The target is a bacterial CXXX repeat peptide modification system protein.

Target sequence: MNRKILATVTEEERDVVEELYERIYSLKSFIRLLSEKKLEPNEQNFLYKKILNDWYDTKKRYDYWWQNTVQKYNLSKNDIEKLYMDFGKMQIYPID

Starting nanobody, numbered sequentially along its chain: EVQLVESGGGLVQAGGSLRLSCVASGIITDGDLMAWYRQPPGNERDWVATIFKDYTDYADSVKGRFTVSRDNAKNTLYLQMNSLEPEDTATYYCWDFFRDIWGQGTLVTVSS

A model of the two together, with the target as the first chain:
């Protein structure tokens, strides 16, 4: 209830960042699940490398989305690492 | 809360060696995916090496020269850097993948 709303983004902007966010956490969870399996060394290295590369690329795109959004909505005075999105309401708010 | 602190950076001549350490304030196990990154002056942060269980991997630019390792008893991640080149000059960071936390960095300067 005491959440300060800094901006409301477009539906398209919300959809993009939500997909990136979900993919980041799904890939991280998948890496953790793979670590619990006994795999042959070559298969293990292939899968970790593939999934980690996808994660790194997705994370870069997620960070870029936030950098662009901070510029678009004049939020440069805020600590970008303390900005969050309410995906349902398409609202950006800070957490201290 | 886990914090990461790098050390071991400094000025070294080309062809020299350094060993970097990253000490965690909490427990680190083989279940933690750890990595080294570096940021050359005026450039973006670049991946260097990753260690997770018995998986290790390296950027092509450092393969055969750098070795990542860890000592779980000391909660410490290491980066052994051999045959250093001026292009290796950067601030080196350690990173915990699952916790998404970074150290503050340690500067390595390689002179020609």
């Amino acid at each position: 209830m005491n959440r300060k709303i800094l901006a409301t983004v477009t539906e398209e902007e919300r959809d993009v960042v939500e997909e990136l966010y979900e993919r980041i956490y799904s890939l991280k969870s998948f890496i953790r699940l793979l670590s619990e399996k006994k795999l042959e060394p070559n298969e293990q290295n292939f899968l970790y490398k593939k999934i980690l590369n996808d994660w790194y690329d997705t994370k870069k795109r997620y960070d870029y989305w936030w950098q662009n959004t901070v510029q678009k909505y004049n939020l440069s005075k805020n600590d970008i690492e303390k900005l969050y999105m309410d995906f349902g309401k398409m609202q950006i708010y800070p957490i201290d | 809360e886990v914090q990461l602190v790098e050390s071991g950076g400094g000025l070294v001549q080309a062809g020299g060696s350094l060993r970097l350490s990253c000490v965690a304030s909490g427990i680190i196990t083989d279940g933690d995916l750890m990595a080294w990154y570096r940021q050359p002056p005026g450039n973006e942060r670049d991946w260097v090496a990753t260690i997770f269980k018995d998986y290790t991997d390296y950027a092509d630019s450092v393969k055969g020269r750098f070795t990542v390792s860890r000592d779980n008893a000391k909660n410490t991640l290491y980066l052994q850097m051999n045959s250093l080149e001026p292009e290796d000059t950067a601030t080196y960071y350690c990173w915990d993948f699952f916790r998404d936390i970074w150290g503050q960095g340690t500067l390595v300067t390689v002179s020609s």

All structures and binding changes here are computed predictions, not measurements.

The first step is F97Y, in the binder's CDR3. F97 lies against target K28, I31, L52 and W55, and its backbone hydrogen-bonds to K28. Set against the starting design, the variant is predicted to bind far less well, and it cannot be placed reliably on the target. Tyrosine adds only a hydroxyl, which may find neither room nor a partner in this largely nonpolar site.

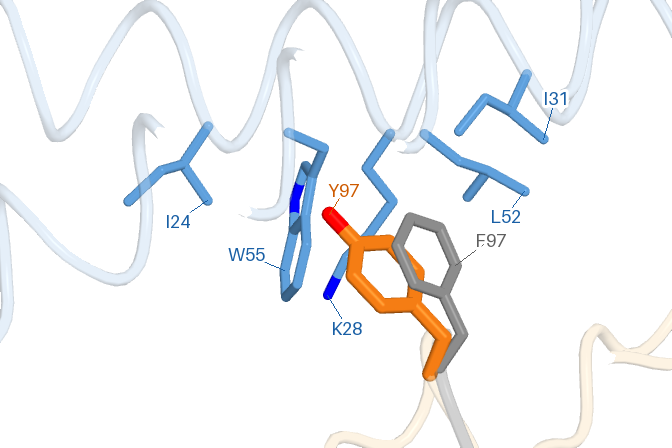
F97Y is laid onto the earlier pose near target K28, I31, L52 and W55, with the old side chain gray, the new one orange and target residues blue. Dashes in these pictures mark polar contacts in a single prediction; the discussion ignores those that don't recur across predictions.

F97L/F98W also changes the neighboring binder residue, F98, which touches target K28, I31 and R32 and makes its own backbone hydrogen bond to K28. Predicted engagement of the target wanes sharply, and no dependable pose emerges. Shrinking one side chain while enlarging the next may spoil the fit, although their effects cannot be separated.

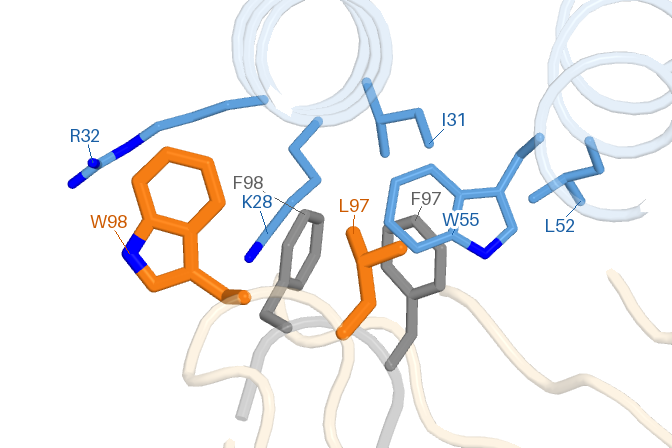
F97L/F98W is shown with target K28, I31, R32, L52 and W55.

D57Q/F98V pairs a smaller residue at binder position 98 with a change in CDR2, where D57 forms a salt bridge to target K49. Modelled binding comes out much weaker than for the starting design, and the pose is uncertain. The lost charge, the lost ring or both could be responsible.

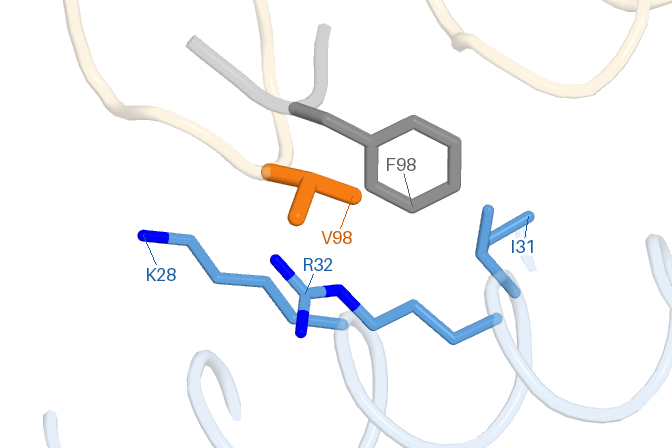
F98V is shown with target K28, I31 and R32.

F97Y/F98W enlarges both of the CDR3 rings that meet target K28 and I31. The predicted complex appears far less stable and has no well-defined arrangement. F97Y alone was already damaging, so all this shows of tryptophan is that it offers no rescue.

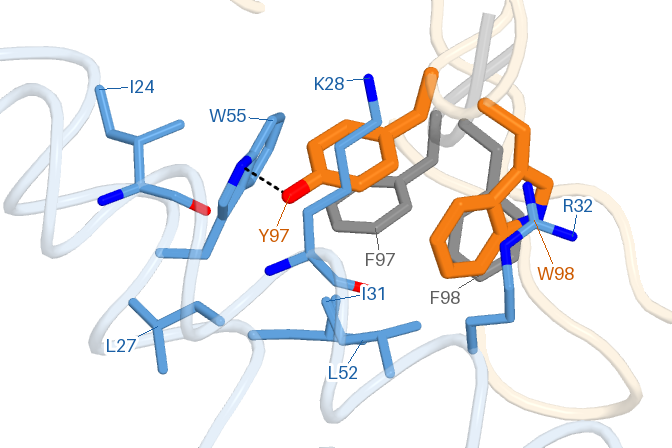
F97Y/F98W is shown with target K28, I31, R32, L52 and W55.

F98I changes only the binder ring beside target K28, I31 and R32. Predicted binding proves inferior to that of the starting design, and the new contacts cannot be assigned. Isoleucine is still hydrophobic, so the loss suggests that shape matters: a flat ring may cover the long lysine and arginine side chains better than a branched group can.

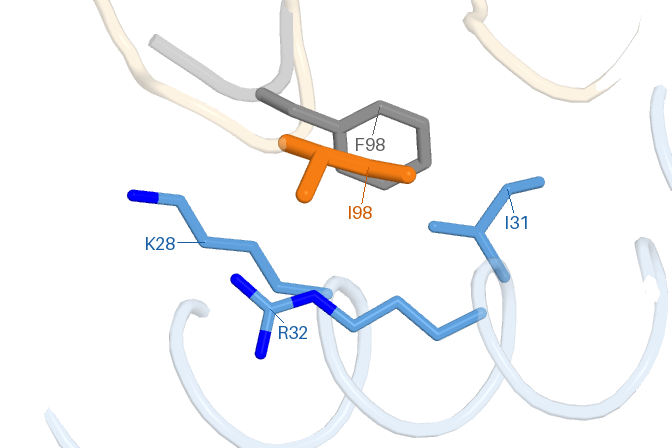
F98I is shown with target K28, I31 and R32.

F52P replaces a CDR2 ring that rests on target I31, S35 and Y48. Modelled engagement falls steeply, leaving no trustworthy pose. Proline removes much of the contact surface and constrains the backbone, and either could explain the loss.

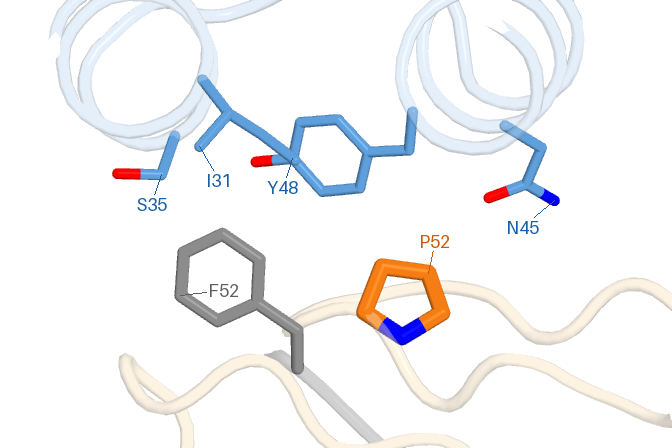
F52P is shown with target I31, S35, N45 and Y48.

F97M puts a flexible side chain in place of the binder ring touching target K28, I31, L52 and W55. Predicted binding comes out about equal, and the starting design is kept. M97 still reaches K28, L52 and W55, though the I31 contact and the backbone hydrogen bond are gone. Methionine probably adapts to this nonpolar site in a way tyrosine cannot.

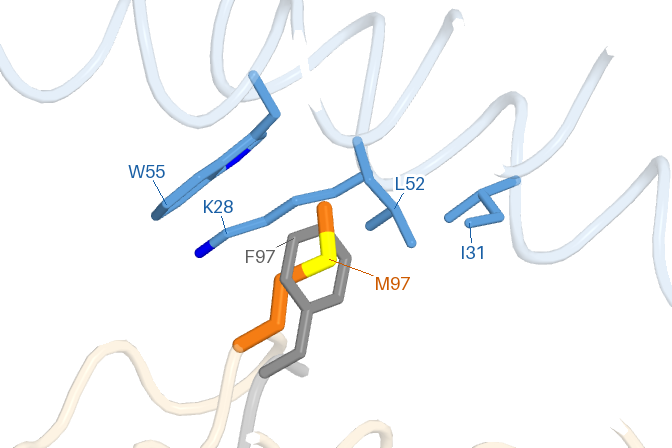
F97M is shown with target K28, I31, L52 and W55.

F98Q exchanges the binder ring at target K28, I31 and R32 for a polar amide. The modelled complex appears less stable, and its geometry is unresolved. As with isoleucine, the likely cost is the broad aromatic face.

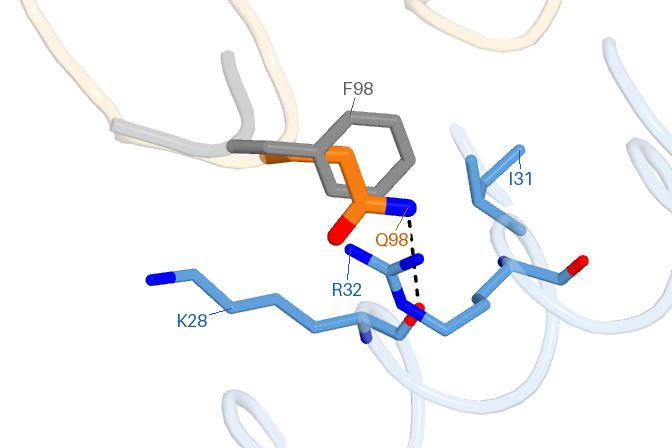
F98Q is shown with target K28, I31 and R32.

Y55S shortens a CDR2 residue that leans on target N45 and Y48. Compared with the starting design, its predicted binding is superior, and it becomes the best design so far. S55 hydrogen-bonds to target Q44 and N45 while still touching Y48. Binder L33 now reaches Y48, and binder F52 and K53 reach target L34. A small polar residue seems to suit the two amides and let the surrounding loops settle closer.

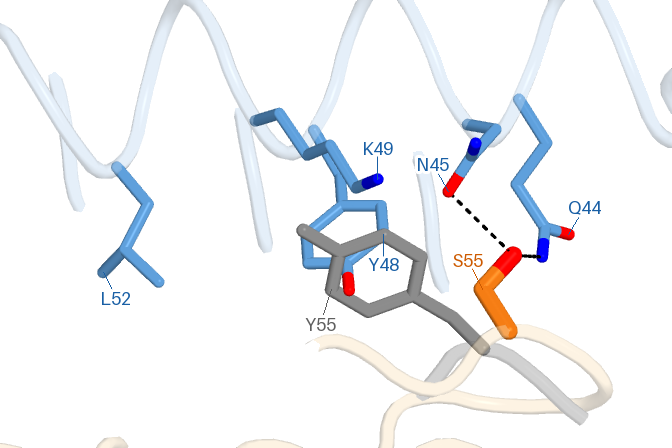
Y55S is shown with target Q44, N45, Y48, K49 and L52.

On this new background, D57T removes the binder aspartate that touches target K49 and pairs with its charge. Predicted engagement drops heavily, and the binder finds no convincing placement. Threonine cannot form the salt bridge and apparently supplies nothing to make up for it.

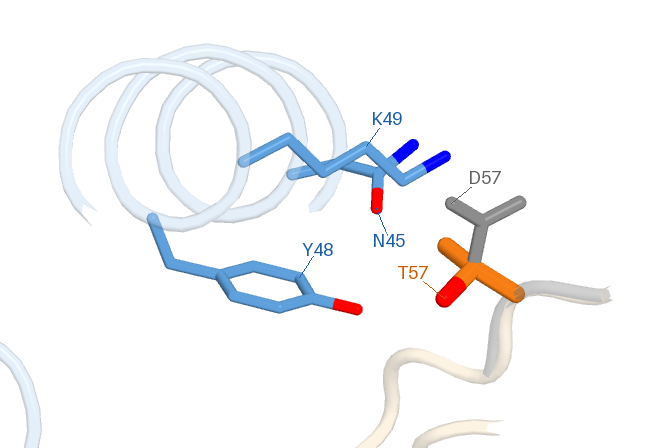
D57T is laid onto the earlier pose beside target N45, Y48 and K49.

D57P removes the same salt bridge to target K49, this time with proline. Modelled binding comes out stronger, making Y55S/D57P the best design so far. The pose shifts, and P57 nestles against target Q44, N45 and Y48. The binder's framework joins in, with Y37 hydrogen-bonding to target N53 and W47 meeting target N45 and K49, while binder L33 and F52 give up some contacts. The salt bridge thus looks dispensable when a different fit compensates, perhaps helped by proline's compact, rigid ring.

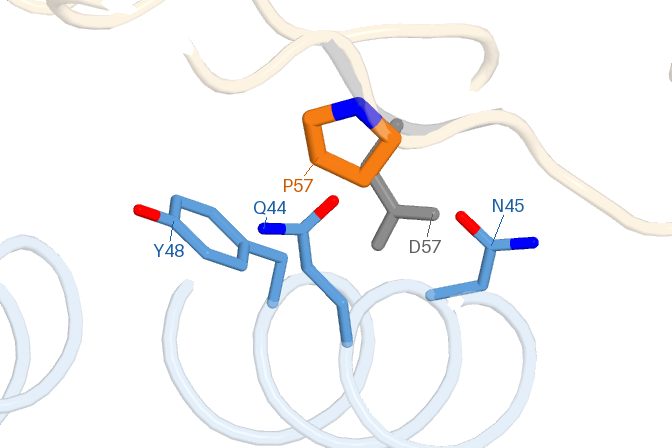
D57P is shown with target Q44, N45 and Y48, the old binder laid onto the new pose.

S55N/Y58N alters the binder on both sides of that proline. S55 now hydrogen-bonds to target Q44, and the backbone of Y58 to target N45. The predicted complex appears more stable, and both mutations join the best design so far. N55 touches and hydrogen-bonds to both Q44 and Y48 of the target, while N58 keeps the backbone bond. The added reach of the amide at 55 is a plausible reason, but neither mutation is tested alone.

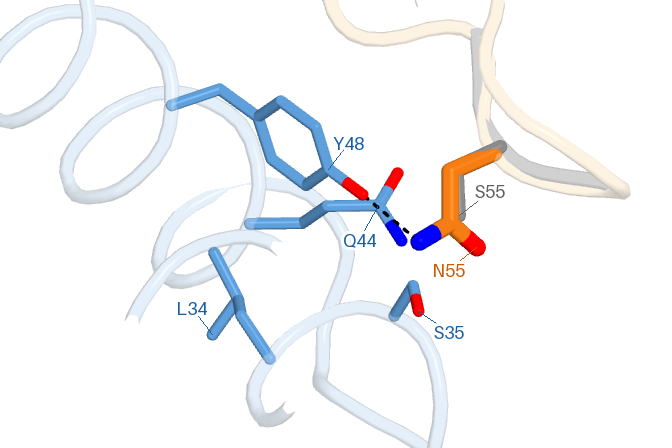
S55N is shown with target L34, S35, Q44 and Y48.

N55F replaces the binder amide bonded to target Q44 and Y48 with an aromatic ring. Against the best design so far, predicted binding is far inferior. The pose moves, and F55 lies along target N45, Y48, K49 and L52. Its predecessor's hydrogen bonds disappear, as does the one from binder Y37 to target N53. Together with the gain on removing tyrosine, this suggests that position 55 is better served by small polar groups than by rings.

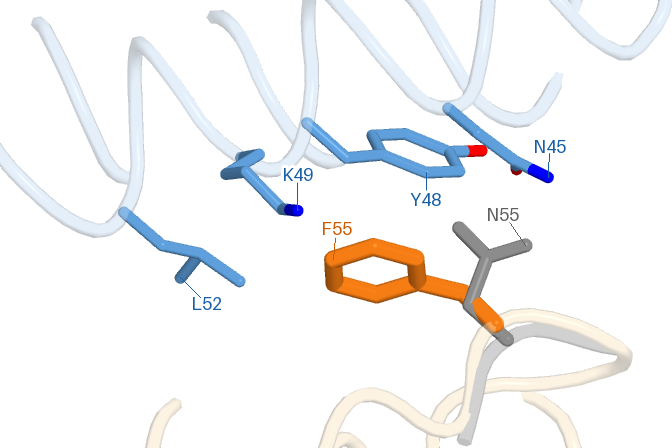
N55F is shown with target N45, Y48, K49 and L52, the old binder laid onto the new pose.

T50A/F97W trims binder T50, which contacts target Y48 and L52, and enlarges F97, which sits among target K28, I31, L52 and W55. Modelled engagement weakens greatly. A50 only grazes L52, while W97 keeps the same neighbors. Despite new contacts from binder W47 and D100, binder K53 loses its salt bridge to target E36, and F98 its backbone bond to target K28. A gap at 50 or crowding at 97 might be disturbing the wider interface.

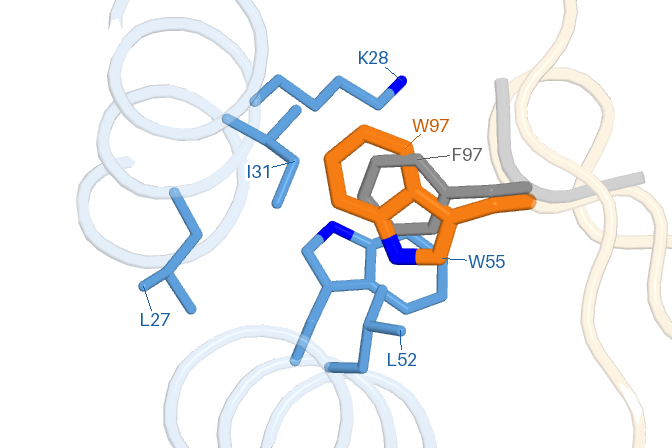
F97W is shown with target L27, K28, I31, L52 and W55.

P57L/F98W enlarges binder P57, next to target Q44, N45 and Y48, along with F98, next to target K28, I31 and R32. Predicted binding comes out far weaker than for the best design so far, without a credible pose. Lost rigidity in CDR2 or excess bulk in CDR3 could each contribute.

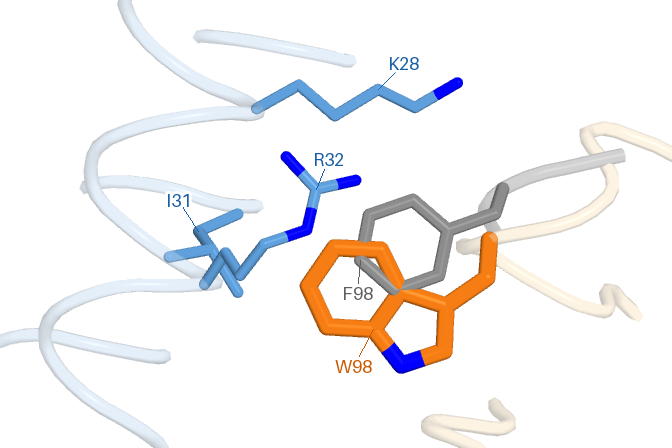
F98W is shown with target K28, I31 and R32.

L33V/F52R changes binder L33, a CDR1 residue touching target I31 and L52, and binder F52, which now rests on target S35 and Y48. The modelled complex appears much less stable. V33 scarcely reaches I31. R52 hydrogen-bonds to S35 and the I31 backbone, but binder K53 loses its bonds to target S35 and E36, and N55 its bond to target Y48. The new polar contacts seem a poor trade for these and the lost nonpolar surface, though the blame cannot be divided.

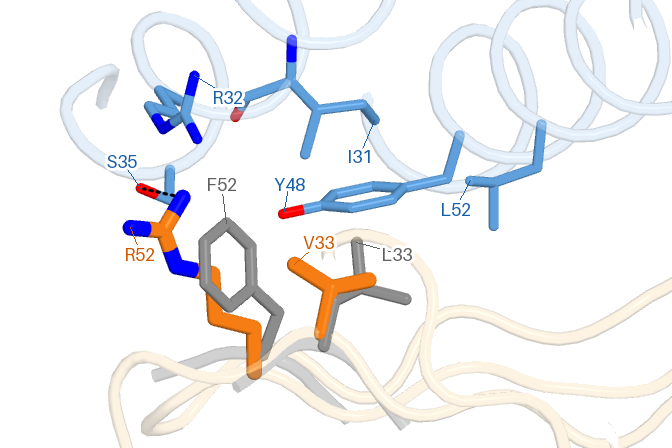
L33V/F52R is shown with target I31, R32, S35, Y48 and L52.

G31S adds a side chain at a CDR1 position with no lasting target contact. Its predicted binding is essentially indistinguishable from that of the best design so far, which is retained. Serine also stays clear of the target, probably explaining the lack of effect.

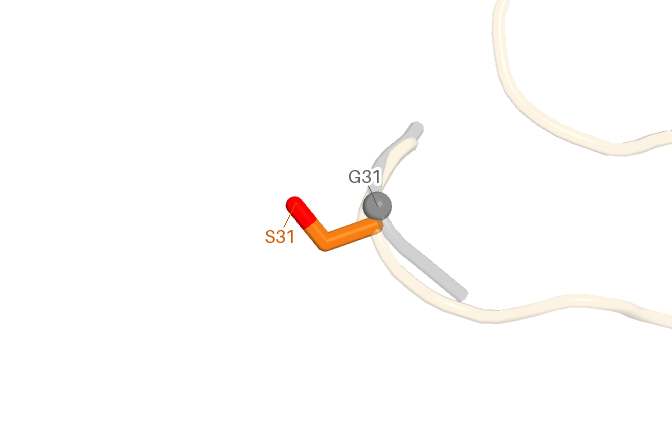
G31S is shown with no target residue close enough to be drawn.

N55F/F97L replaces both the binder amide bonded to target Q44 and Y48 and the ring against target K28, I31, L52 and W55. Predicted engagement declines sharply, and the pose is undetermined. N55F alone produced a large loss, so this says little about leucine at 97.

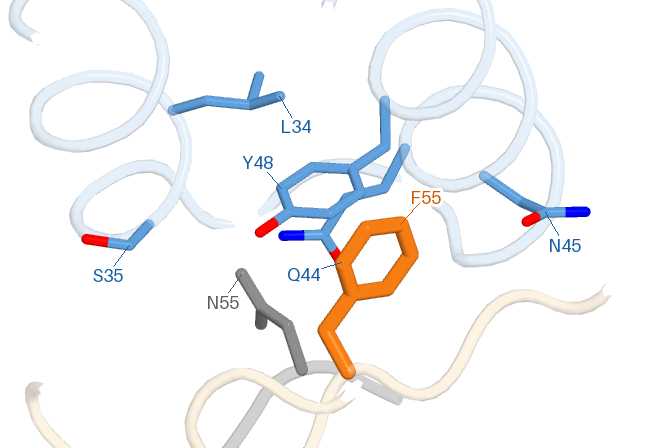
N55F is shown with target L34, S35, Q44, N45 and Y48.

L33M lengthens the CDR1 side chain on target I31 and L52. Modelled binding comes out weaker than for the best design so far. M33 keeps both contacts and adds target Y48, and binder W47 gains contacts too. However, binder T50 leaves target L52, F52 leaves target Y48, and Y37 loses its hydrogen bond to target N53. The longer chain may gain its reach by displacing its neighbors.

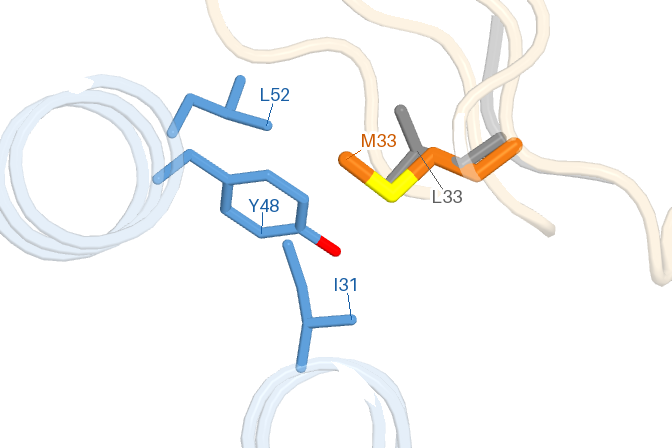
L33M is shown with target I31, Y48 and L52.

The best design overall carries Y55N/D57P/Y58N relative to the start. It is predicted to bind far better than the starting nanobody, and its interface is modelled with confidence.

Final sequence: EVQLVESGGGLVQAGGSLRLSCVASGIITDGDLMAWYRQPPGNERDWVATIFKDNTPNADSVKGRFTVSRDNAKNTLYLQMNSLEPEDTATYYCWDFFRDIWGQGTLVTVSS

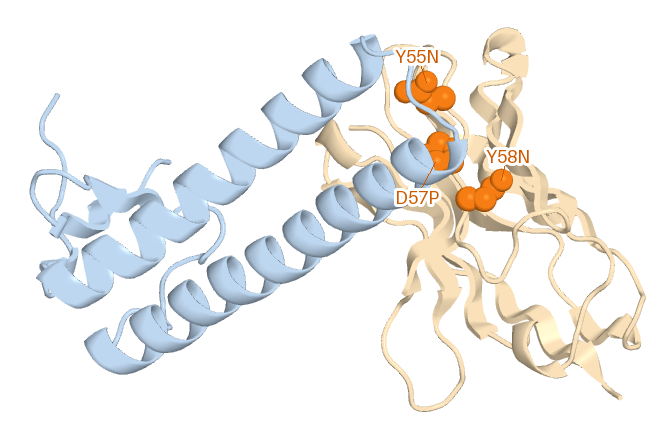
The final complex shows the target in pale blue and the binder in pale orange, with Y55N/D57P/Y58N as orange spheres.

The predictions favor a binder that covers the target's I31, Y48, L52 and W55 with closely fitted, mostly nonpolar side chains. Binder L33, T50, F52, W95, F97 and F98 provide this cover. Phenylalanine is preferred at 98 among the residues tried, while 97 accepts phenylalanine or methionine. Around target Q44, N45 and Y48, the preference is for a small hydrogen-bonding residue at binder position 55 and proline at 57, with the backbone of 58 bonded to N45. In the final model, binder K53 and D100 pair with target E36 and K59, and framework Y37, W47, K63 and W102 extend the interface.

The predictions argue against a ring at binder position 55, tyrosine at 97, isoleucine or glutamine at 98, proline at 52, threonine at 57 and methionine at 33. Tryptophan at 97 or 98 fares poorly too, though it appears only alongside other mutations. A new contact seems worth having only when it outweighs what it costs the rest of the interface.